Designing a nanobody against translation initiation factor IF-1

The target is IF-1 from Silvanigrellales: MSREDLLSVEGTVTNVFAGGKYSVSLKTGQTISAKISGRMRKFQISVIIGDKVTVGLSPYDVSHGLIISREKLSARGR

The starting binder is a nanobody (VHH): QVQLQESGGGLVQPGGSLRLSCAASGFTSNFVIVGWFRQAPGKEREFVAASLWNGVTANYADSVKGRFTISTDNAKNTVYLQMNSLNSGDTAVYYCAASDTLSRSLRRHKNYDYWGQGTQVTVSS

Folding the sequences together gives this model.
């Protein structure tokens, strides 16, 4: 699945669960389950509750998202 | 009761444009996915475009990419399909669809629970 095929949407991490699972409240109003992308995991990029993220959703399975990037926001540094 | 009603279809010449509208009424607050499908005579209903309700990005069938744009207006509970550069292959009945579930593919018509009646688009010279 290339990045061109994903539905990209911004959201905020609202929960962290065991097994590397996250809840993300999308700016579209829905909350979804997500995992950190393999790329972010490879570069040891983590997220916490409150982080603003971009989530990629496969048009073939929109119920499970991939966090593909994390924005540099002051909430994490504060 | 949830209802979807399409409008804006008609006869158009090749290269022309149409804008389809789909008005949603009833208890639509649970809609998560919206899409457009089309069906030509003797063919299966095929995917055209879909997005999350209130979403910014969308997914399109390859045959319509760059020509069609799906959008939503949450204040009016309306879904739009802007169709540009129309050709004869776009002739079909166009259906608006919605689902309140995120657990399935946006591209399969069987994954949508609510459907409009359809509006005919005919492209002929």
């Amino acid at each position: 699945m290339s990045r061109e095929d994903l539905l990209s949407v911004e959201g905020t991490v609202t929960n962290v669960f065991a097994g590397g699972k996250y809840s993300v409240s999308l700016k579209t109003g829905q909350t979804i389950s997500a995992k950190i992308s393999g790329r972010m995991r490879k570069f040891q990029i983590s997220v916490i509750i409150g982080d603003k993220v971009t989530v990629g959703l496969s048009p073939y399975d929109v119920s499970h998202g991939l966090i593909i990037s994390r924005e540099k926001l002051s909430a994490r540094g504060r | 009761q949830v209802q979807l009603q399409e409008s804006g279809g008609g006869l158009v010449q090749p290269g022309g444009s149409l804008r389809l509208s789909c008005a949603a009424s009833g208890f639509t607050s649970n809609f998560v996915i919206v899409g457009w499908f089309r069906q030509a005579p003797g063919k299966e209903r095929e995917f055209v475009a879909a997005s999350l309700w209130n979403g910014v990005t969308a997914n399109y069938a390859d045959s319509v990419k760059g020509r069609f744009t799906i959008s939503t207006d949450n204040a009016k509970n309306t879904v739009y399909l802007q169709m540009n550069s129309l050709n004869s292959g776009d002739t079909a009945v166009y259906y608006c669809a919605a689902s309140d579930t995120l657990s399935r593919s946006l591209r399969r018509h069987k994954n949508y629970d609510y459907w409009g009646q359809g509006t005919q688009v005919t492209v002929s010279s």

The site takes in the target's stretch from Asp5 to Glu10, mostly strand, and the largely looped segments from Leu26 to Gln30 and Leu57 to Ser63. Residues are numbered sequentially along each chain, not by an antibody scheme, and CDR1, CDR2 and CDR3 are the nanobody's binding loops. All structures and outcomes here come from computation, not experiment. Each design mutates the working design, the best binder so far, which at first is the starting sequence.

Problem: The starting binder has no reliably modelled position on the target, so its contacts are unknown. What is the expected binding outcome of Gly55→Asn/Leu102→Ser/Arg107→Trp, in CDR2 and CDR3?

Solution: Probably diminished binding. The mutant cannot be placed with confidence either, so no contact explains the decline. The mutations are dropped.

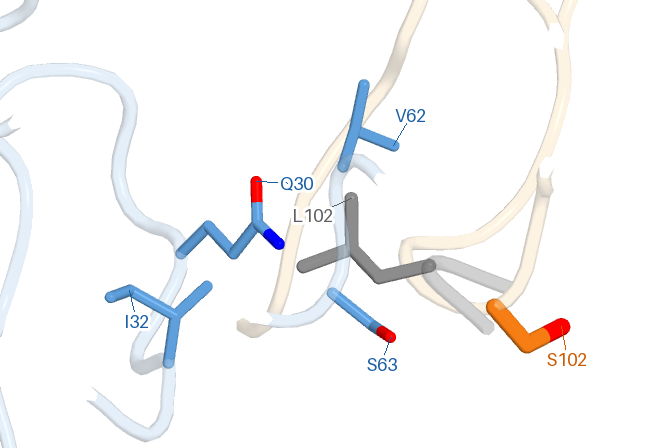
Leu102→Ser near target Gln30, Ile32, Val62 and Ser63, with the old side chain gray, the new one orange and target residues blue. These views use one predicted model apiece and draw its polar contacts as dashes; a bond that most other predictions lack is treated as absent in the text.

Problem: Still with no known contacts, is predicted binding better after Phe31→Ile/Leu102→Ile/Ser105→Gly, in CDR1 and CDR3, or not?

Solution: No, it is predicted to be worse. The docking remains uncertain and offers no reason. The starting sequence stays.

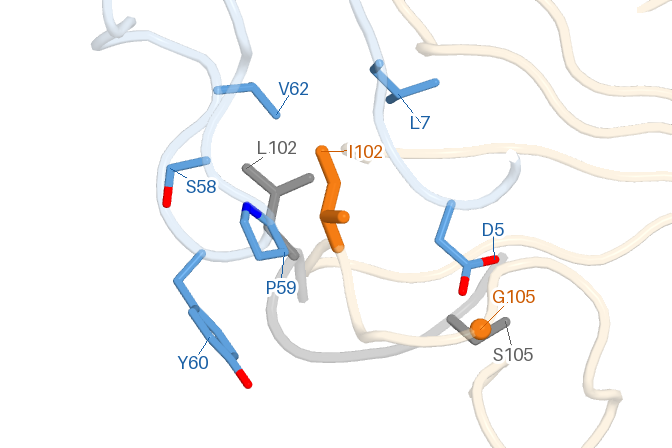
Leu102→Ile/Ser105→Gly near target Leu7, Pro59, Tyr60 and Val62, with the old binder overlaid on the new pose.

Problem: Had the starting binder carried Val32→Gln/Ser103→Arg/Arg104→Gly, in CDR1 and CDR3, would it be expected to hold the target more firmly?

Solution: Yes, far more firmly in the prediction, and a definite pose emerges. Binder Gln32 lies against target Thr28 and hydrogen-bonds to its side chain and backbone. Binder Gly104 bonds backbone to backbone with target Val62, while binder Arg103 only grazes target Val62 and Ser63. An amide in CDR1 and a compact residue in CDR3 plausibly help the loops settle, though their shares cannot be separated. This becomes the working design.

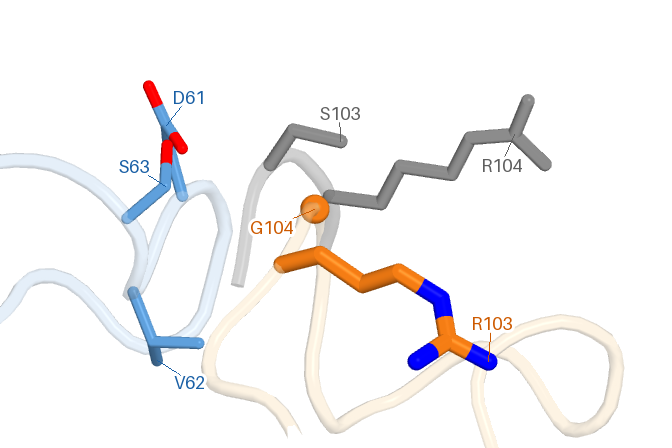
Arg104→Gly and Ser103→Arg beside target Asp61, Val62 and Ser63.

Problem: In CDR2, binder Asn54 brushes target Lys27 and Thr28, and binder Thr57 hydrogen-bonds to the backbone of target Ser8. In CDR3, Thr101 brushes target Gln30. Is predicted binding lower or higher after Asn54→Gly/Thr57→Lys/Thr101→Val?

Solution: Neither; essentially the same. Binder Gly54 has no lasting contact, Lys57 trades the bond for a light touch on target Leu6 and Leu7, and binder Val101 still grazes target Gln30. Binder Leu106 also stops packing on target Leu7. The contacts do not explain why these losses cost so little. The design is not kept.

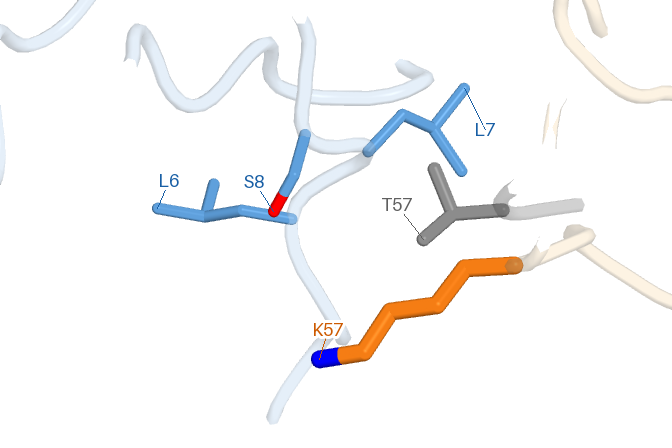
Thr57→Lys beside target Leu6, Leu7 and Ser8.

Problem: Binder Leu52, in CDR2, rests on target Val9 and Leu57. How would predicted binding shift if the binder took on Leu52→Ile?

Solution: It would probably strengthen. Isoleucine meets the same partners, although binder Gln32 no longer packs on target Thr28. The contacts show no obvious gain, but a side chain that branches nearer the backbone may fit this hydrophobic patch more snugly. Ile52 joins the working design.

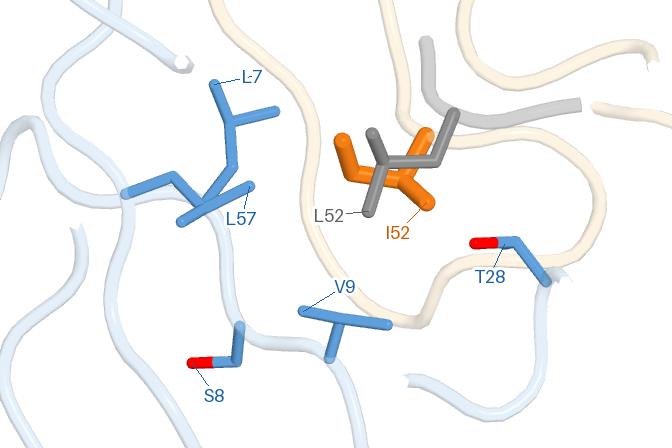
Leu52→Ile among target Leu7, Val9, Thr28 and Leu57.

Problem: Binder Gln32 hydrogen-bonds to target Thr28 and lies against target Gln30. Binder Asn54 now has no stable partner, and binder Arg103 skims target Val62 and Ser63. How does Gln32→Arg/Asn54→Thr/Arg103→Phe alter the way the binder is predicted to recognise the target?

Solution: Predicted recognition worsens sharply. Binder Arg32 packs on target Thr28 and Gln30 and keeps the bond to the threonine's backbone, but not to its side chain. Binder Thr54 and Phe103 make only glancing contact, and binder Leu102 comes off target Leu57. The lost bond and packing may both matter, but no single mutation can be blamed. None is kept.

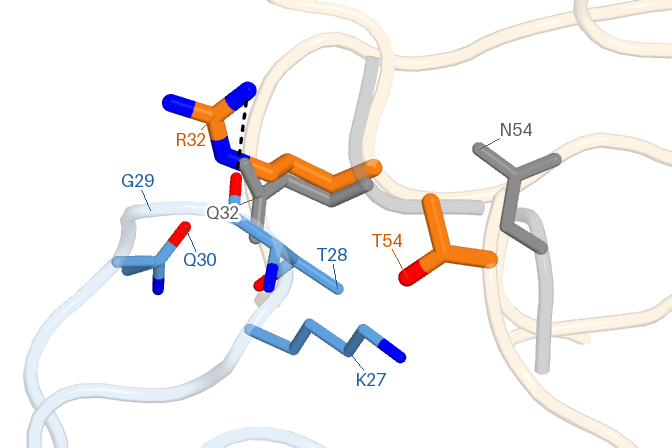
Gln32→Arg/Asn54→Thr near target Lys27, Thr28, Gly29 and Gln30.

Problem: Binder Gly104, in CDR3, shares a backbone hydrogen bond with target Val62. What is the expected binding outcome of Gly104→Ala?

Solution: Probably weaker binding. The bond survives, so the contacts give no explanation. Glycine allows backbone angles that other residues disfavor, and even a methyl group may strain or crowd the loop. Gly104 stays.

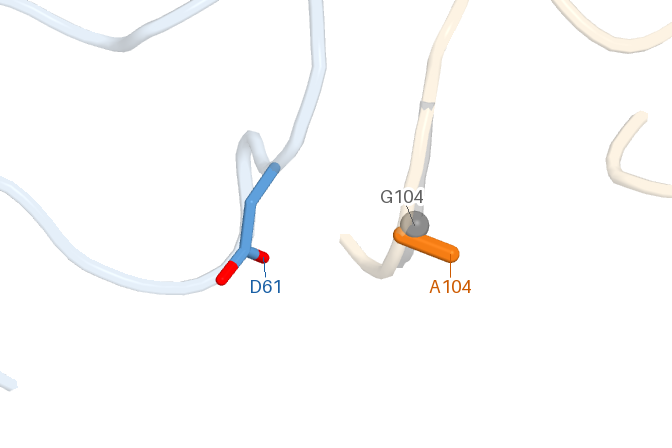
Gly104→Ala beside target Asp61.

Problem: Binder Gln32 bonds to the side chain and backbone of target Thr28 and leans on target Gln30. Is predicted binding better after Gln32→Thr, or not?

Solution: No, it is predicted to be much worse. Binder Thr32 hardly reaches target Thr28, and the backbone of binder Leu102 loses its hydrogen bond to target Gln30. Threonine is polar too, so glutamine's reach and amide group are probably what count. Gln32 stays.

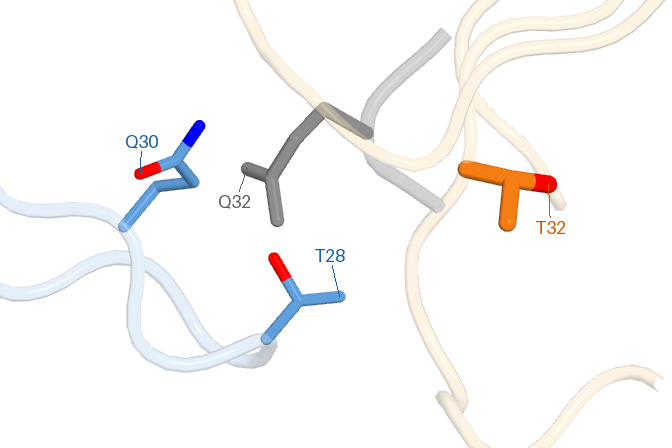
Gln32→Thr beside target Thr28 and Gln30.

Problem: Alongside binder Gln32's bonds to target Thr28, binder Arg103 brushes target Val62 and Ser63, and binder Arg107 lies on target Tyr60. Had the binder carried Gln32→Pro/Arg103→Ser/Arg107→Leu, would it be expected to hold on more firmly?

Solution: No, far less firmly in the prediction, and it can no longer be placed reliably. Proline cannot supply glutamine's side-chain bonds, a likely contributor, though the CDR3 mutations may add to the harm. All are discarded.

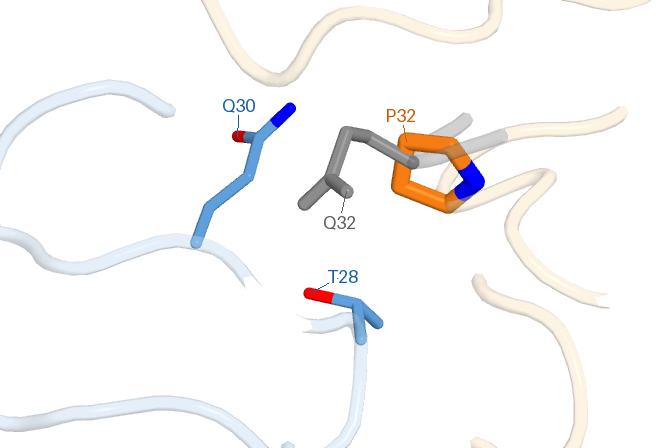
Gln32→Pro near target Thr28 and Gln30.

Problem: Binder Thr57, in CDR2, hydrogen-bonds to the backbone of target Ser8. Is predicted binding lower or higher after Thr57→Ser?

Solution: Neither; it is about level. Binder Ser57 preserves the bond and sits against target Leu7 and Ser8. Both residues offer a hydroxyl, and threonine's methyl seems dispensable. The working design is unchanged.

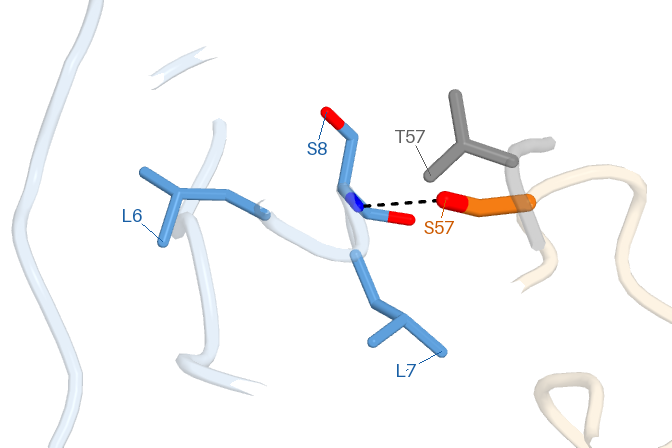
Thr57→Ser beside target Leu6, Leu7 and Ser8.

Problem: Binder Phe31 grazes target Thr28, binder Thr57 bonds to target Ser8, and binder Ala58 grazes target Leu7. How would predicted binding shift with Phe31→Arg/Thr57→Lys/Ala58→Val, in CDR1 and CDR2?

Solution: It would likely weaken. Binder Arg31 and Val58 remain marginal, Lys57 packs on target Leu7 without the bond, and binder Leu102 leaves target Leu57. Since the same lysine appeared earlier in a design with no net loss, it cannot simply take the blame. The mutations are dropped.

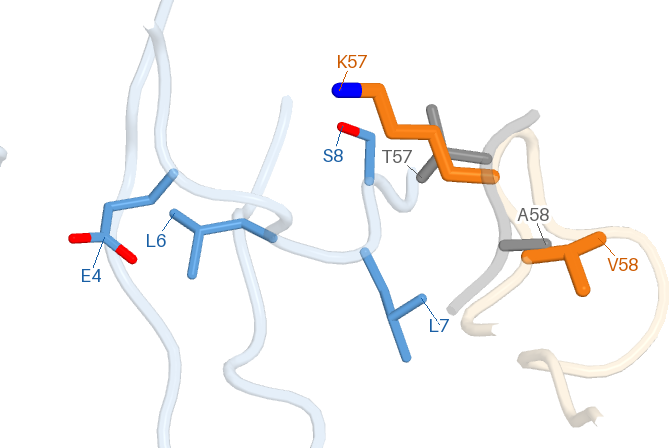
Thr57→Lys/Ala58→Val near target Glu4, Leu6, Leu7 and Ser8.

Problem: Binder Phe31 and Asp100 lightly touch target Thr28 and Gln30, respectively. Binder Leu102 nestles against target Gln30, Leu57 and Val62, its backbone bonding to that glutamine. How does Phe31→Met/Asp100→Ile/Leu102→His alter predicted recognition?

Solution: Predicted recognition worsens greatly, and no dependable pose remains. A polar histidine ring may suit the leucine's largely hydrophobic surroundings poorly, but it is not tested alone. The working design stands.

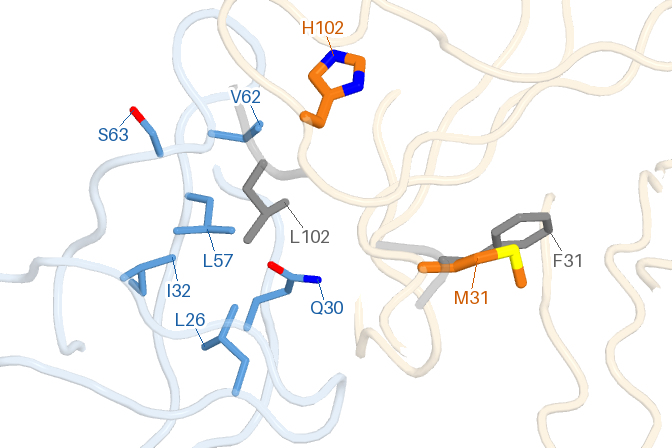
Leu102→His and Phe31→Met, with target Leu26, Gln30, Leu57 and Val62.

Problem: Binder Gln32 bonds to target Thr28, binder Ile52 covers target Val9 and Leu57, and binder Arg107 rests on target Tyr60. What is the expected binding outcome of Gln32→Ala/Ile52→Asp/Arg107→Lys?

Solution: Probably much diminished binding, with the docking now uncertain. Alanine has no amide, and aspartate would bring a charge to a hydrophobic patch. Either could be costly, and the lysine's part is unknown. None is carried forward.

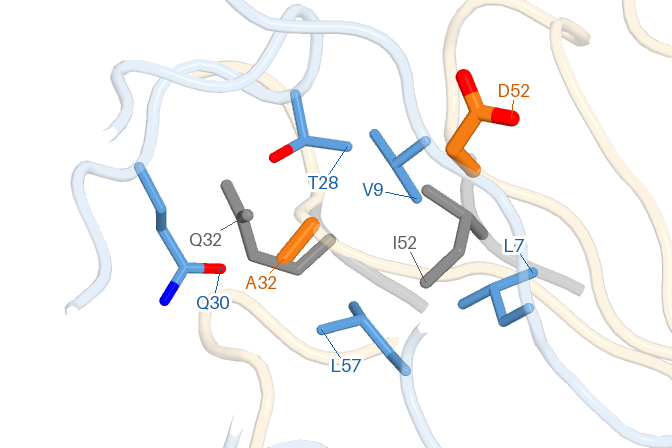
Ile52→Asp and Gln32→Ala near target Val9, Thr28, Gln30 and Leu57.

Problem: Binder Ile33, in CDR1, lies on target Val62, and binder Ile52 on target Val9 and Leu57. Binder Leu106, in CDR3, packs against target Leu7, Pro59 and Val62 and bonds to the proline backbone to backbone. Is predicted binding better after Ile33→Ser/Ile52→Phe/Leu106→Lys, or not?

Solution: No, it is predicted to be far worse, and the model loses confidence in the pose. Aliphatic side chains give way to a small polar group, a bulky ring and a charge, which together probably spoil the hydrophobic fit. The design is discarded.

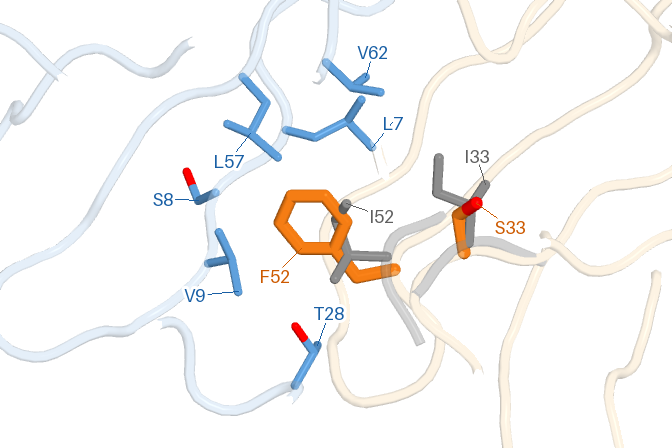
Ile52→Phe and Ile33→Ser near target Leu7, Val9, Leu57 and Val62, with the variant overlaid on the earlier pose.

Problem: Binder Arg107, in CDR3, lies against target Tyr60. Had the binder carried Arg107→Thr, would it be expected to grip the target more firmly?

Solution: No, less firmly in the prediction. Binder Thr107 only skims target Pro59 and Tyr60. Arginine's long chain and flat, charged tip suit an aromatic ring, and threonine is probably too short to replace them. Arg107 stays.

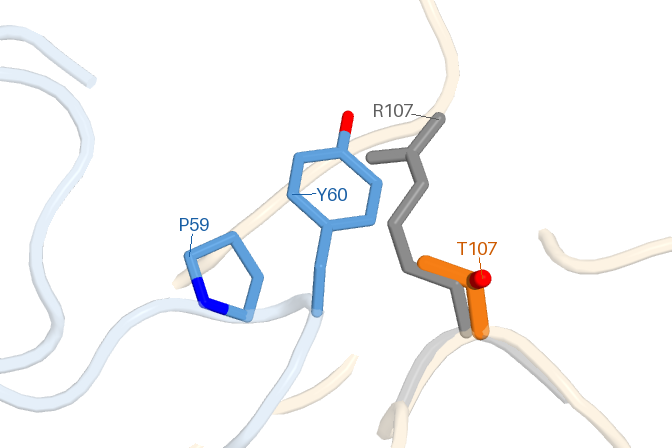
Arg107→Thr beside target Pro59 and Tyr60.

Problem: Binder Asn54 has no stable contact, binder Thr57 bonds to the backbone of target Ser8, and binder Leu106 sits among target Leu7, Pro59 and Val62. Is predicted binding lower or higher after Asn54→Gly/Thr57→Ser/Leu106→Val?

Solution: Higher in the prediction. The backbone of binder Gly54 hydrogen-bonds to target Lys27. Binder Ser57 bonds to the backbone of target Leu6, and uses both hydroxyl and backbone to engage the backbone and side chain of target Ser8. Binder Val106 keeps the leucine's contacts.

Elsewhere, binder Asn59 bonds to the backbone of target Asp5, and framework Lys65 forms a salt bridge with that aspartate. Binder Asp100 takes over the backbone bond to target Gln30 from binder Leu102, which also stops packing on target Gln30 and Leu57. Smaller side chains may let CDR2 settle closer to the target strand. The serine alone changed little, so credit goes to the combination, which becomes the working design.

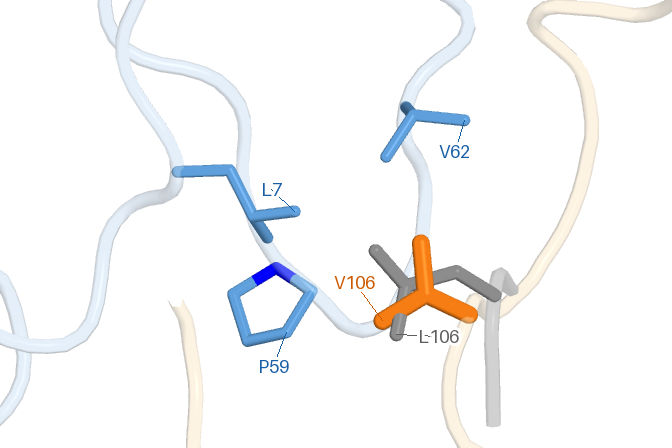
Leu106→Val among target Leu7, Pro59 and Val62.

Problem: Binder Ile33 now only brushes target Val62. How would predicted binding shift if the binder took on Ile33→Asp?

Solution: It would likely weaken a great deal. Binder Asp33 touches the valine just as lightly, but other contacts rearrange. Binder Gln32 gains contacts with target Thr28 and Gln30, and binder Leu102 reclaims the Gln30 bond from binder Asp100. Binder Ser57 loses a bond to target Ser8, and the salt bridge to target Asp5 breaks. Isoleucine may support the binder's loops in a way a charged residue cannot. Ile33 stays.

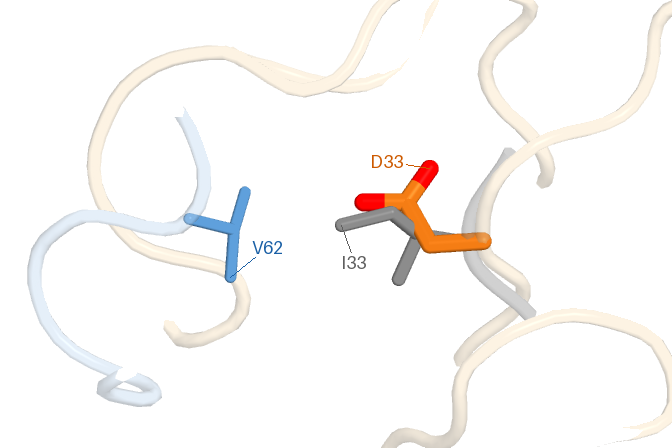
Ile33→Asp beside target Val62.

Problem: Binder Ser29, in CDR1, grazes target Thr28. How does Ser29→Arg alter predicted recognition?

Solution: Predicted recognition is essentially unchanged. Binder Arg29 makes the same faint contact, suggesting that this edge position has room for a long, charged side chain but little to offer it. The mutation is not adopted.

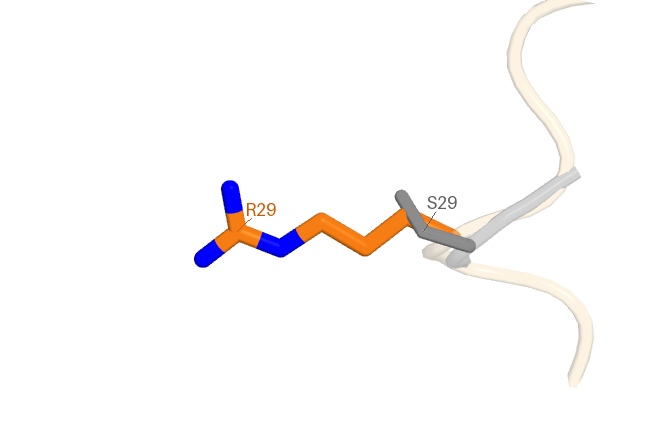
Ser29→Arg, with no target residue close enough to be drawn.

Problem: In CDR2, binder Ser51 skims target Leu7 and the backbone of binder Gly54 bonds to target Lys27. Binder Asn59 bonds to the backbone of target Asp5 and packs on target Leu7 and Pro59. What is the expected binding outcome of Ser51→Glu/Gly54→Tyr/Asn59→Arg?

Solution: Probably greatly diminished binding. Binder Glu51 finds no lasting partner, Tyr54 merely brushes target Lys27, and binder Arg59 packs on target Asp5, Leu7 and Pro59 without the bond. Binder Ser57 loses much of its bonding to target Ser8, and new contacts from binder Gln32 and Leu102 around target Thr28 and Gln30 do not compensate. The larger side chains together probably push CDR2 off the strand. They are dropped.

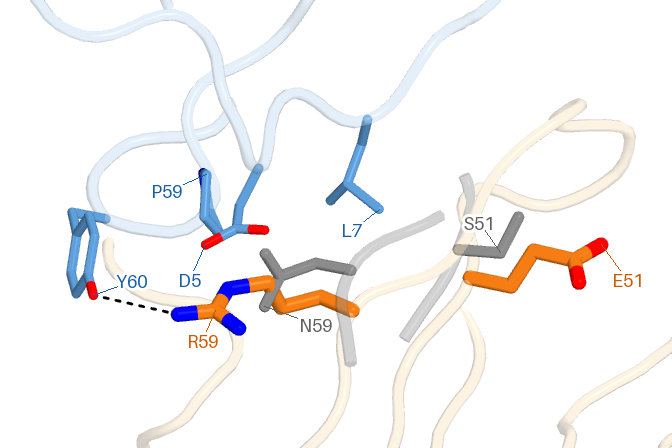
Asn59→Arg and Ser51→Glu near target Asp5, Leu7, Pro59 and Tyr60.

The best design overall carries Val32→Gln/Leu52→Ile/Asn54→Gly/Thr57→Ser/Ser103→Arg/Arg104→Gly/Leu106→Val. It is predicted to bind far better than the start, with moderate confidence in the modelled interface.

Its sequence is: QVQLQESGGGLVQPGGSLRLSCAASGFTSNFQIVGWFRQAPGKEREFVAASIWGGVSANYADSVKGRFTISTDNAKNTVYLQMNSLNSGDTAVYYCAASDTLRGSVRRHKNYDYWGQGTQVTVSS

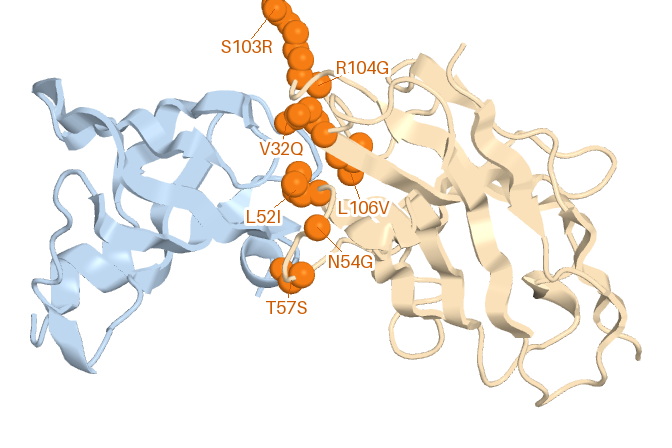
The whole final complex, with the target pale blue, the binder pale orange and side chains that differ from the start as orange spheres.

The predictions favor a binder that combines aliphatic packing with close hydrogen bonding. Binder Ile52 covers target Leu7, Val9 and Leu57, binder Val106 meets target Leu7, Pro59 and Val62, and binder Leu102 rests on that valine. Along the target strand, binder Val56 and Ser57 pair backbones with target Ser8, while binder Asn59 and Lys65 hold target Asp5. Compact residues appear to suit this part of CDR2, including binder Gly54 at target Lys27, though that evidence comes from combined mutations.

Single mutations argue for glutamine at binder position 32 to reach target Thr28, isoleucine at 33 and 52, glycine at 104 beside target Val62, and arginine at 107 against target Tyr60, which binder Ser105 also touches. The predictions disfavor short side chains at binder positions 32 and 107, even a methyl at 104, and an acid at 33. Less certainly, they warn against polar, charged or aromatic replacements at 52, 102 and 106, and against added bulk at 51, 54 and 59.